# Sequence variation in a minibinder against a bacterial pyridoxamine 5'-phosphate oxidase N-terminal domain-containing protein

The surface covered by the binder was a patchwork of loops, strands and helices, bearing aromatic, aliphatic and basic side chains. It belonged to a bacterial pyridoxamine 5'-phosphate oxidase N-terminal domain-containing protein, which the 63-residue minibinder met mainly through its first two helices.

Target sequence: MAILTEEDLALLAEPQLAHVATIEADGTPHVTPVWVDTDGEHIVFNTAKGRQKYVNIARNPVVAVSVVDKADDFRTLWVKGTAELVTEGADEHIDRLAQKYLGQDTYPFRRPGEERVIVRITPTEKLGRG

Starting binder sequence: MMTPEEILEMLKEIAKKEKDKQYFEIFARGVLADELDGGDMSPKEIEEIFKELVDFWDEEVGR

Structure prediction before any mutation:
Amino acid sequence: MAILTEEDLALLAEPQLAHVATIEADGTPHVTPVWVDTDGEHIVFNTAKGRQKYVNIARNPVVAVSVVDKADDFRTLWVKGTAELVTEGADEHIDRLAQKYLGQDTYPFRRPGEERVIVRITPTEKLGRG
Amino acid sequence: MMTPEEILEMLKEIAKKEKDKQYFEIFARGVLADELDGGDMSPKEIEEIFKELVDFWDEEVGR
């Protein structure tokens, strides 16, 4: 049984801002906004090796995600999940996010030597209204 | 590694193509948050860049 509904998938497909909580080494929370999309089953975002959220997830894959529709704060998605770090396809993925959010064919903020990483989140629990 | 100034200038160029301020703020925060999270910019630098982008949008784009 899928945790993400069609409404959840629609929200994730829109150019909304998501907030991802990760766990630091000392157990304290870390929260930053991210661009987000979905493959129909997972919540997906992109980061780079060395970012704090990458380091946290590599140590502890437990995450939480909040998405609130910018136009309607009653249209929400709140989930707990487990994250997988995927390097294959990560450059193409950040380019797709750039198309969605910036209207650009490629992500223009790439840096020499930077390794992009897909974070693929399997929802484990949906919070609040089903 | 992009400098704060380089990021600001690139975001200004992208902003010129965006007519919806809400959408502009979403994409700007996404880029800046990627930089804040373990990048070289301090929270103060991020705040200053975002304020300058909003001012730029208000003065040049949203007219």

All structures, and the direction of every change in binding, were computational predictions that were not checked by experiment. Each round compared a mutated binder with the parent, the best design up to that point, and mutations were carried forward only when the variant ranked better.

## 1. K17N+D34Q

The K17N+D34Q variant ranked worse than the starting design. In the parent, D34 of helix 2 formed salt bridges with target R51 and R116, while K17 of helix 1 only grazed target Q104. Losing the negative charge was a plausible cause, but the variant could not be placed reliably on the target, and neither mutation was isolated.

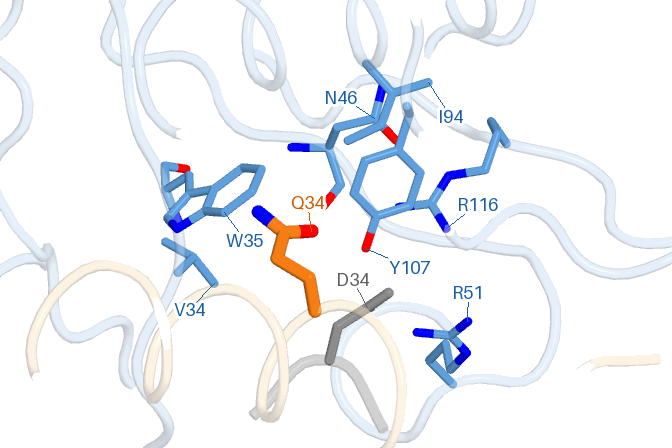
D34Q near target W35, R51, Y107 and R116, with the old side chain in gray, the new one in orange and target residues in blue. Each close-up shows one of several predicted models, with close polar atoms joined by dashes; only those that persist from model to model count as bonds in the text.

## 2. F27A

F27A was predicted to boost binding and was carried forward. The phenylalanine in helix 2 had rested against target Y101 and L102. Alanine kept the Y101 contact and gained a backbone hydrogen bond to target W35, while binder I26 reached target Q16. The smaller side chain may have let the helix settle closer.

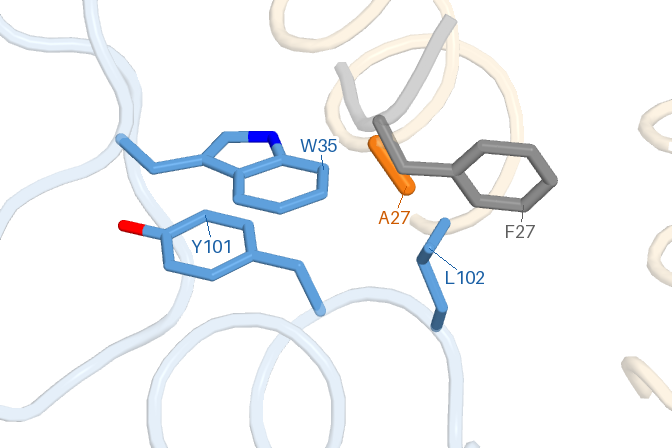
F27A beside target W35, Y101 and L102.

## 3. A27L

A27L gave a poorer predicted binder. Leucine restored contact with target L102 but lost the backbone hydrogen bond to target W35. Both larger residues at this position therefore lacked that bond, suggesting that a close backbone approach mattered more than extra hydrophobic surface.

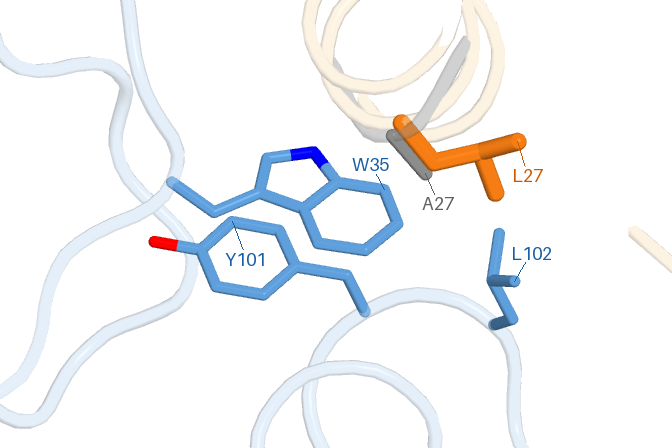
A27L beside target W35, Y101 and L102.

## 4. M1S+D40Y

With M1S+D40Y, the design ranked far better and became the parent. Binder loop residue D40 had no stable partner, whereas tyrosine lay against target R111, and binder M2 gained a backbone hydrogen bond to that arginine. Serine at position 1 gave up a marginal contact with target P112, and binder D37 lost its salt bridge to target K53 and a hydrogen bond to the Q52 backbone. Aromatic rings pair well with arginine, making D40Y the likelier contributor, although it was not tested alone.

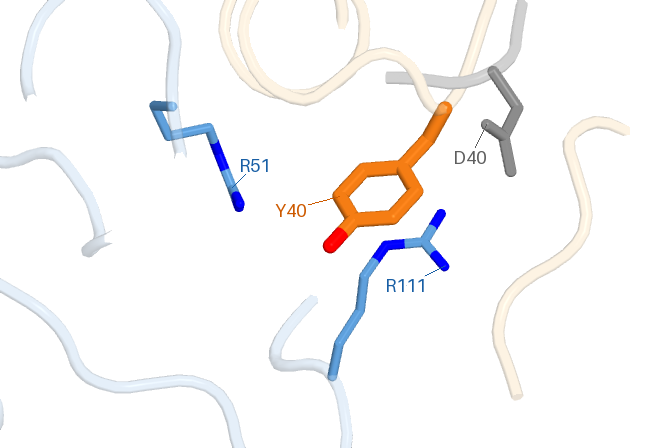
D40Y with target R51 and R111.

## 5. D37Q+Y40Q

D37Q+Y40Q was predicted to be strongly deleterious. D37, in helix 2, had hydrogen-bonded to target H30 and the backbone of Q52 and K53, a site well suited to a short carboxylate. Glutamine there made only glancing contacts, while binder Q40 still touched target R111. Loss of the D37 network probably contributed, but could not be separated from removal of the ring.

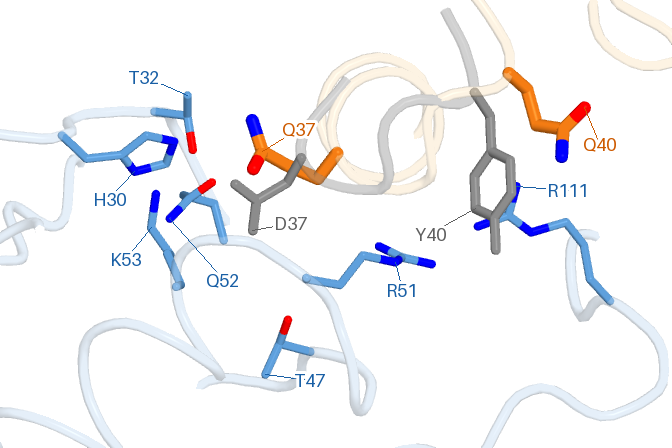
D37Q+Y40Q among target H30, R51, Q52, K53 and R111.

## 6. I14L

I14L left the ranking essentially unchanged. From helix 1, both isomers contacted target L102, Q104 and F109, so this patch appeared indifferent to where the hydrophobic side chain branched.

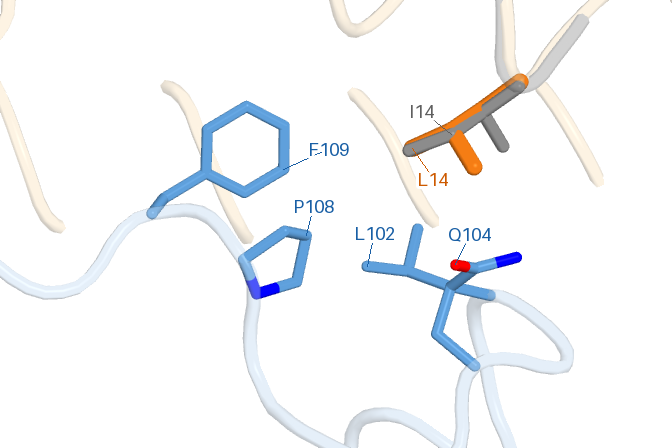
I14L with target L102, Q104, P108 and F109.

## 7. L11F+D34N

Together, L11F+D34N were predicted to diminish binding. Phenylalanine in helix 1 added target L102 to the existing F109 contact. Asparagine hydrogen-bonded to target R51, Y107 and R116 but could not form salt bridges, and nearby binder D37 lost its hydrogen bonds to target H30 and Q52. As in round 1, the result suggested a need for charge at position 34, with the same caveat of an accompanying mutation.

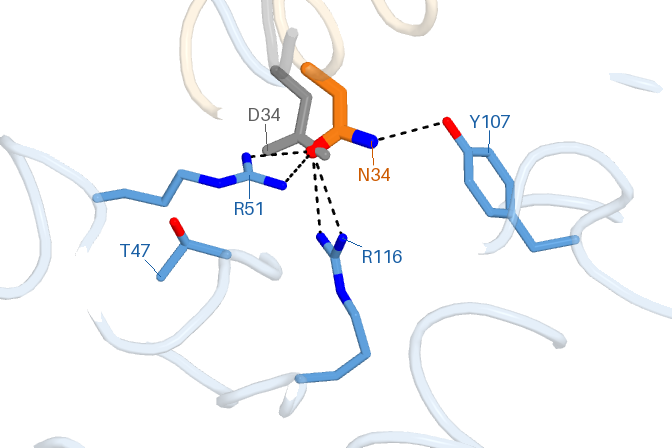
D34N among target T47, R51, Y107 and R116.

## 8. E18M+Y23L

E18M+Y23L produced a better predicted binder, and both mutations were retained. Methionine, replacing a loop glutamate with no lasting contact, brushed target Y101 and L102. Leucine in helix 2 met target P15, as tyrosine had. Binder A27 gained contact with target L102 and binder D37 recovered a hydrogen bond to the target Q52 backbone, while binder I26 left target Q16. These small shifts did not single out either mutation.

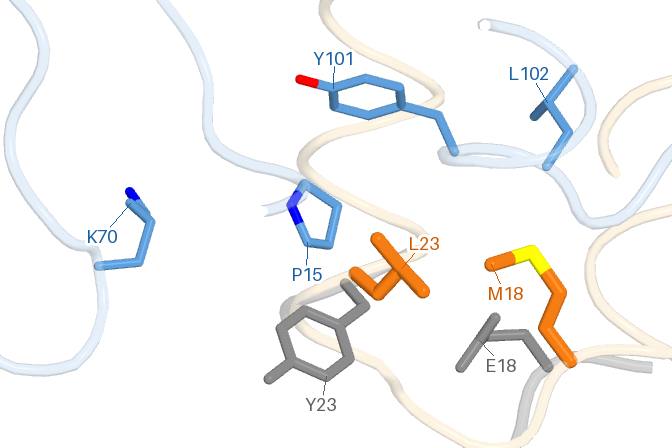
E18M+Y23L near target P15, K70, Y101 and L102.

## 9. V31L

V31L was predicted to be neutral. The longer side chain in helix 2 kept target F109 and exchanged target W35 for Y107, while binder A27 lost target L102. The gains and losses may have balanced.

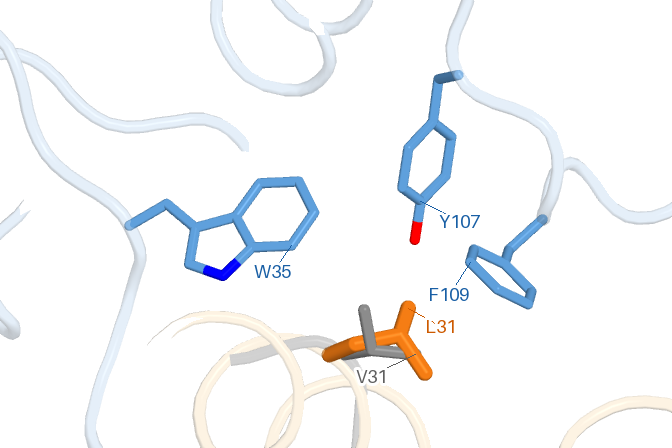
V31L with target W35, Y107 and F109.

## 10. Y40Q

On its own, Y40Q ranked worse. Glutamine still lay against target R111, but binder A27 and D34 lost close packing with target L102 and R51, respectively. Merely reaching R111 seemed insufficient, perhaps because a flexible amide offers less flat surface than a ring. The larger drop in round 5, though from a different parent, suggested that D37Q had carried its own cost.

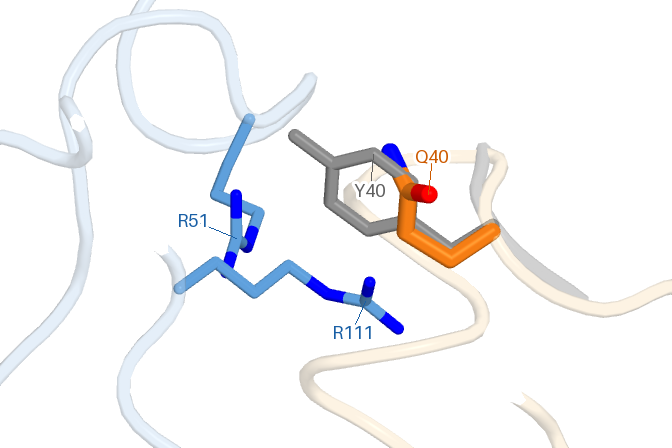
Y40Q with target R51 and R111.

## 11. Y40F

The Y40F variant ranked about level with the parent. Phenylalanine preserved the contact with target R111. Read alongside the aspartate and glutamine variants, this implied that the ring was the useful feature and the hydroxyl dispensable.

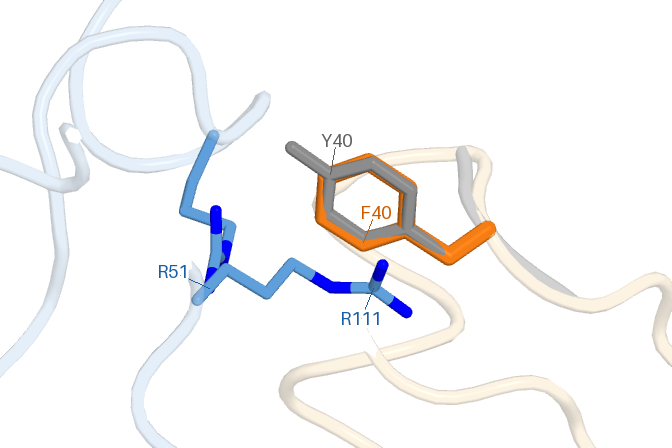
Y40F with target R51 and R111.

## 12. M10K+E47D

M10K+E47D made little difference to predicted binding. In helix 1, methionine had touched target P108 and F109, and lysine retained F109, presumably through its aliphatic stem. Binder position 47, in helix 3, made no persistent target contact with either acid.

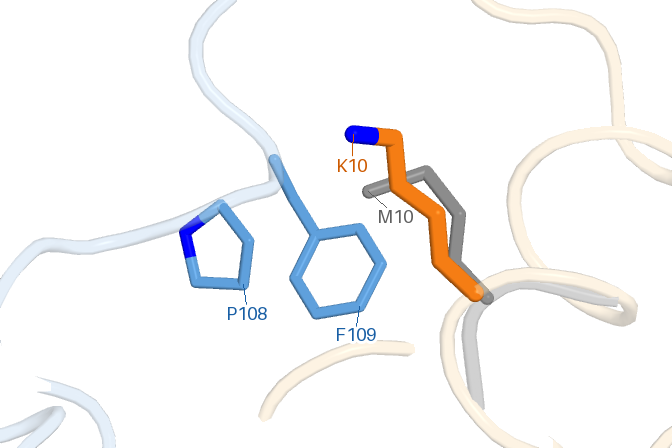
M10K beside target P108 and F109.

## 13. M10G+Y40F

For M10G+Y40F, the predicted effect was neutral. Glycine scarcely reached target F109, while binder F40 stayed against target R111 and binder M2 gained packing with it. Since Y40F alone had been neutral, the side chain at position 10 appeared to contribute little despite lying in the interface.

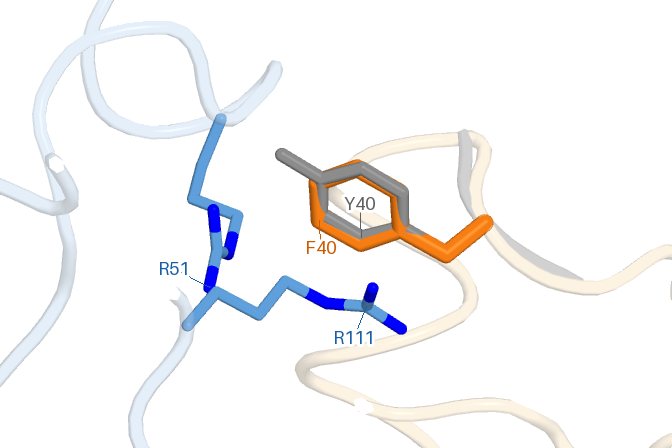
Y40F near target R51 and R111.

## 14. L11V

L11V ranked much like the parent. The shorter side chain in helix 1 still reached target F109. Among several shifts elsewhere, binder D34 gained a hydrogen bond to target Y107 and binder D37 lost its bond to target H30, so the latter did not seem essential by itself.

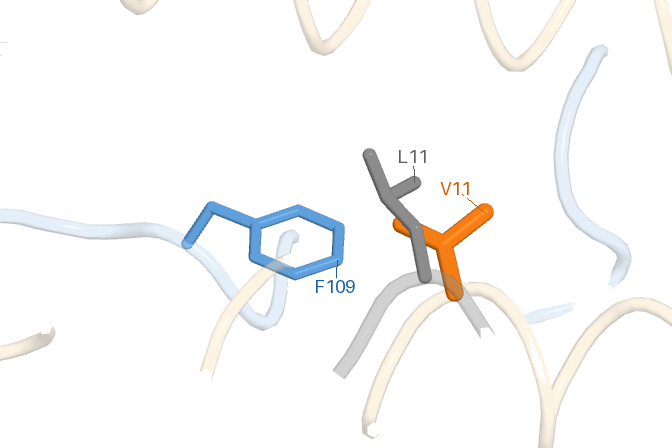
L11V beside target F109.

## 15. M2F+K17Q

M2F+K17Q yielded a comparable predicted binder. Phenylalanine in the N-terminal loop kept methionine's interactions and added packing against target R111. Binder Q17 hydrogen-bonded to target Q104, and binder S1 to target R111. The contacts did not explain why these additions brought no advantage.

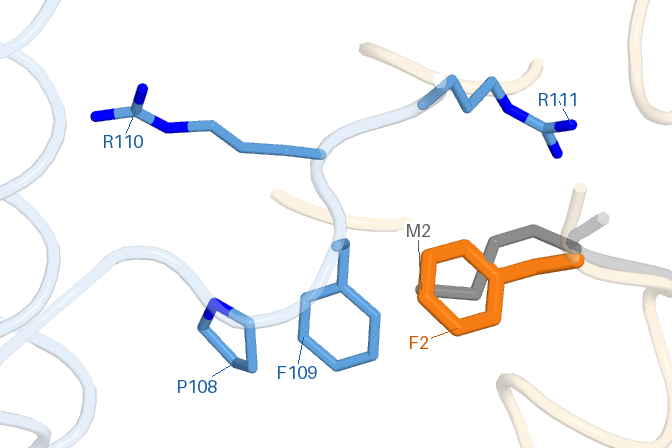
M2F with target P108, F109, R110 and R111.

## 16. M10K

Tested singly, M10K was predicted to be neutral. Here lysine contacted both target P108 and F109, as methionine did, supporting the view from rounds 12 and 13 that this position was permissive.

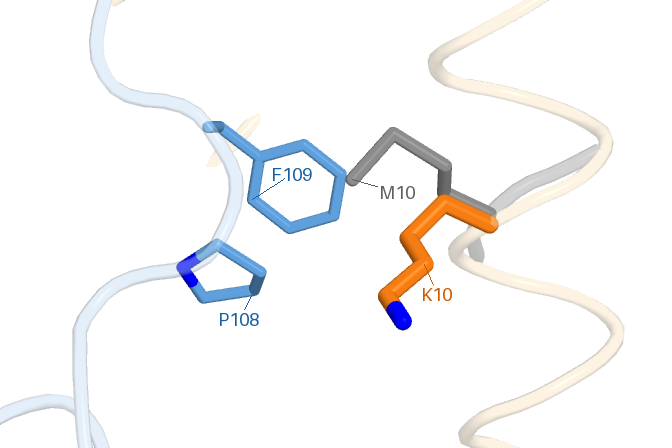
M10K with target P108 and F109.

## 17. I14H+Y40E

The I14H+Y40E variant ranked far worse. Histidine gained a hydrogen bond to target Q104 but lost target L102. Glutamate, like the original aspartate at position 40, found no stable partner despite the positive charge of target R111. The packing lost by binder A27 and D34 in round 10 was lost again. Removal of the ring probably contributed, and a polar residue at the hydrophobic patch may have added to the cost.

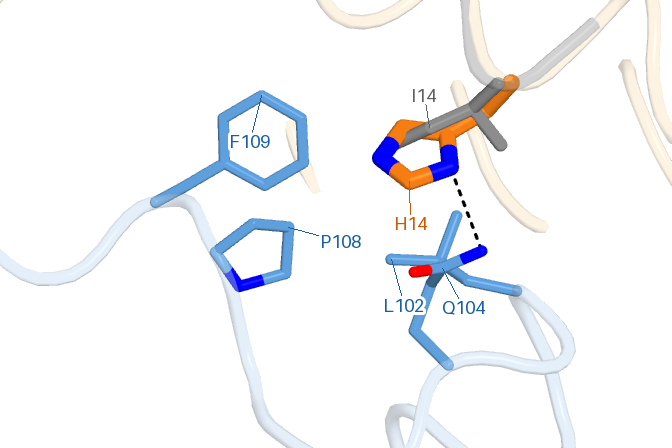
I14H among target L102, Q104, P108 and F109.

## The resulting design and the preferences of the target

The best design was that of round 8, carrying M1S+E18M+Y23L+F27A+D40Y. It ranked far better than the starting binder, and its interface was predicted with confidence.

Final binder sequence: SMTPEEILEMLKEIAKKMKDKQLFEIAARGVLADELDGGYMSPKEIEEIFKELVDFWDEEVGR

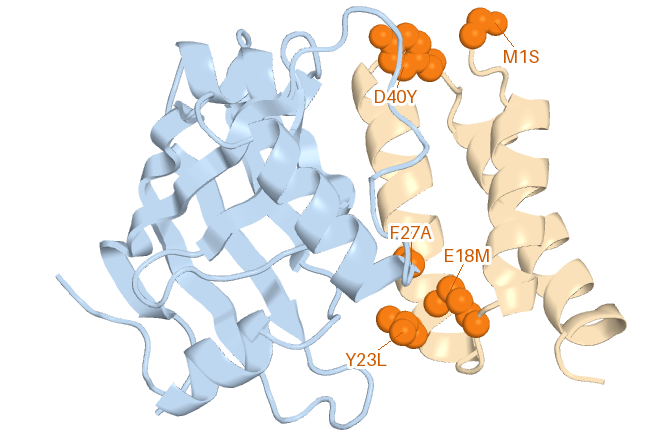
The final complex, with the target in pale blue, the binder in pale orange and side chains that differ from the start as orange spheres.

The predictions favored an interface centered on helix 2, with aspartate at binder position 34 facing target R51 and R116, and another at 37 meeting target H30 and the Q52 and K53 backbone. Amide replacements ranked worse, though always alongside a second mutation. Binder position 27 was best kept small, apparently letting its backbone reach target W35, and position 40 favored an aromatic ring against target R111.

Around target F109, the predictions accepted alternative aliphatic residues at binder positions 11, 14 and 31, and even lysine or glycine at 10. Binder M18 and L23 were favored as a pair. The changes to avoid, on this computed evidence, were bulk at 27, loss of the carboxylates at 34 and 37, an acid or amide at 40, and possibly a polar residue at 14.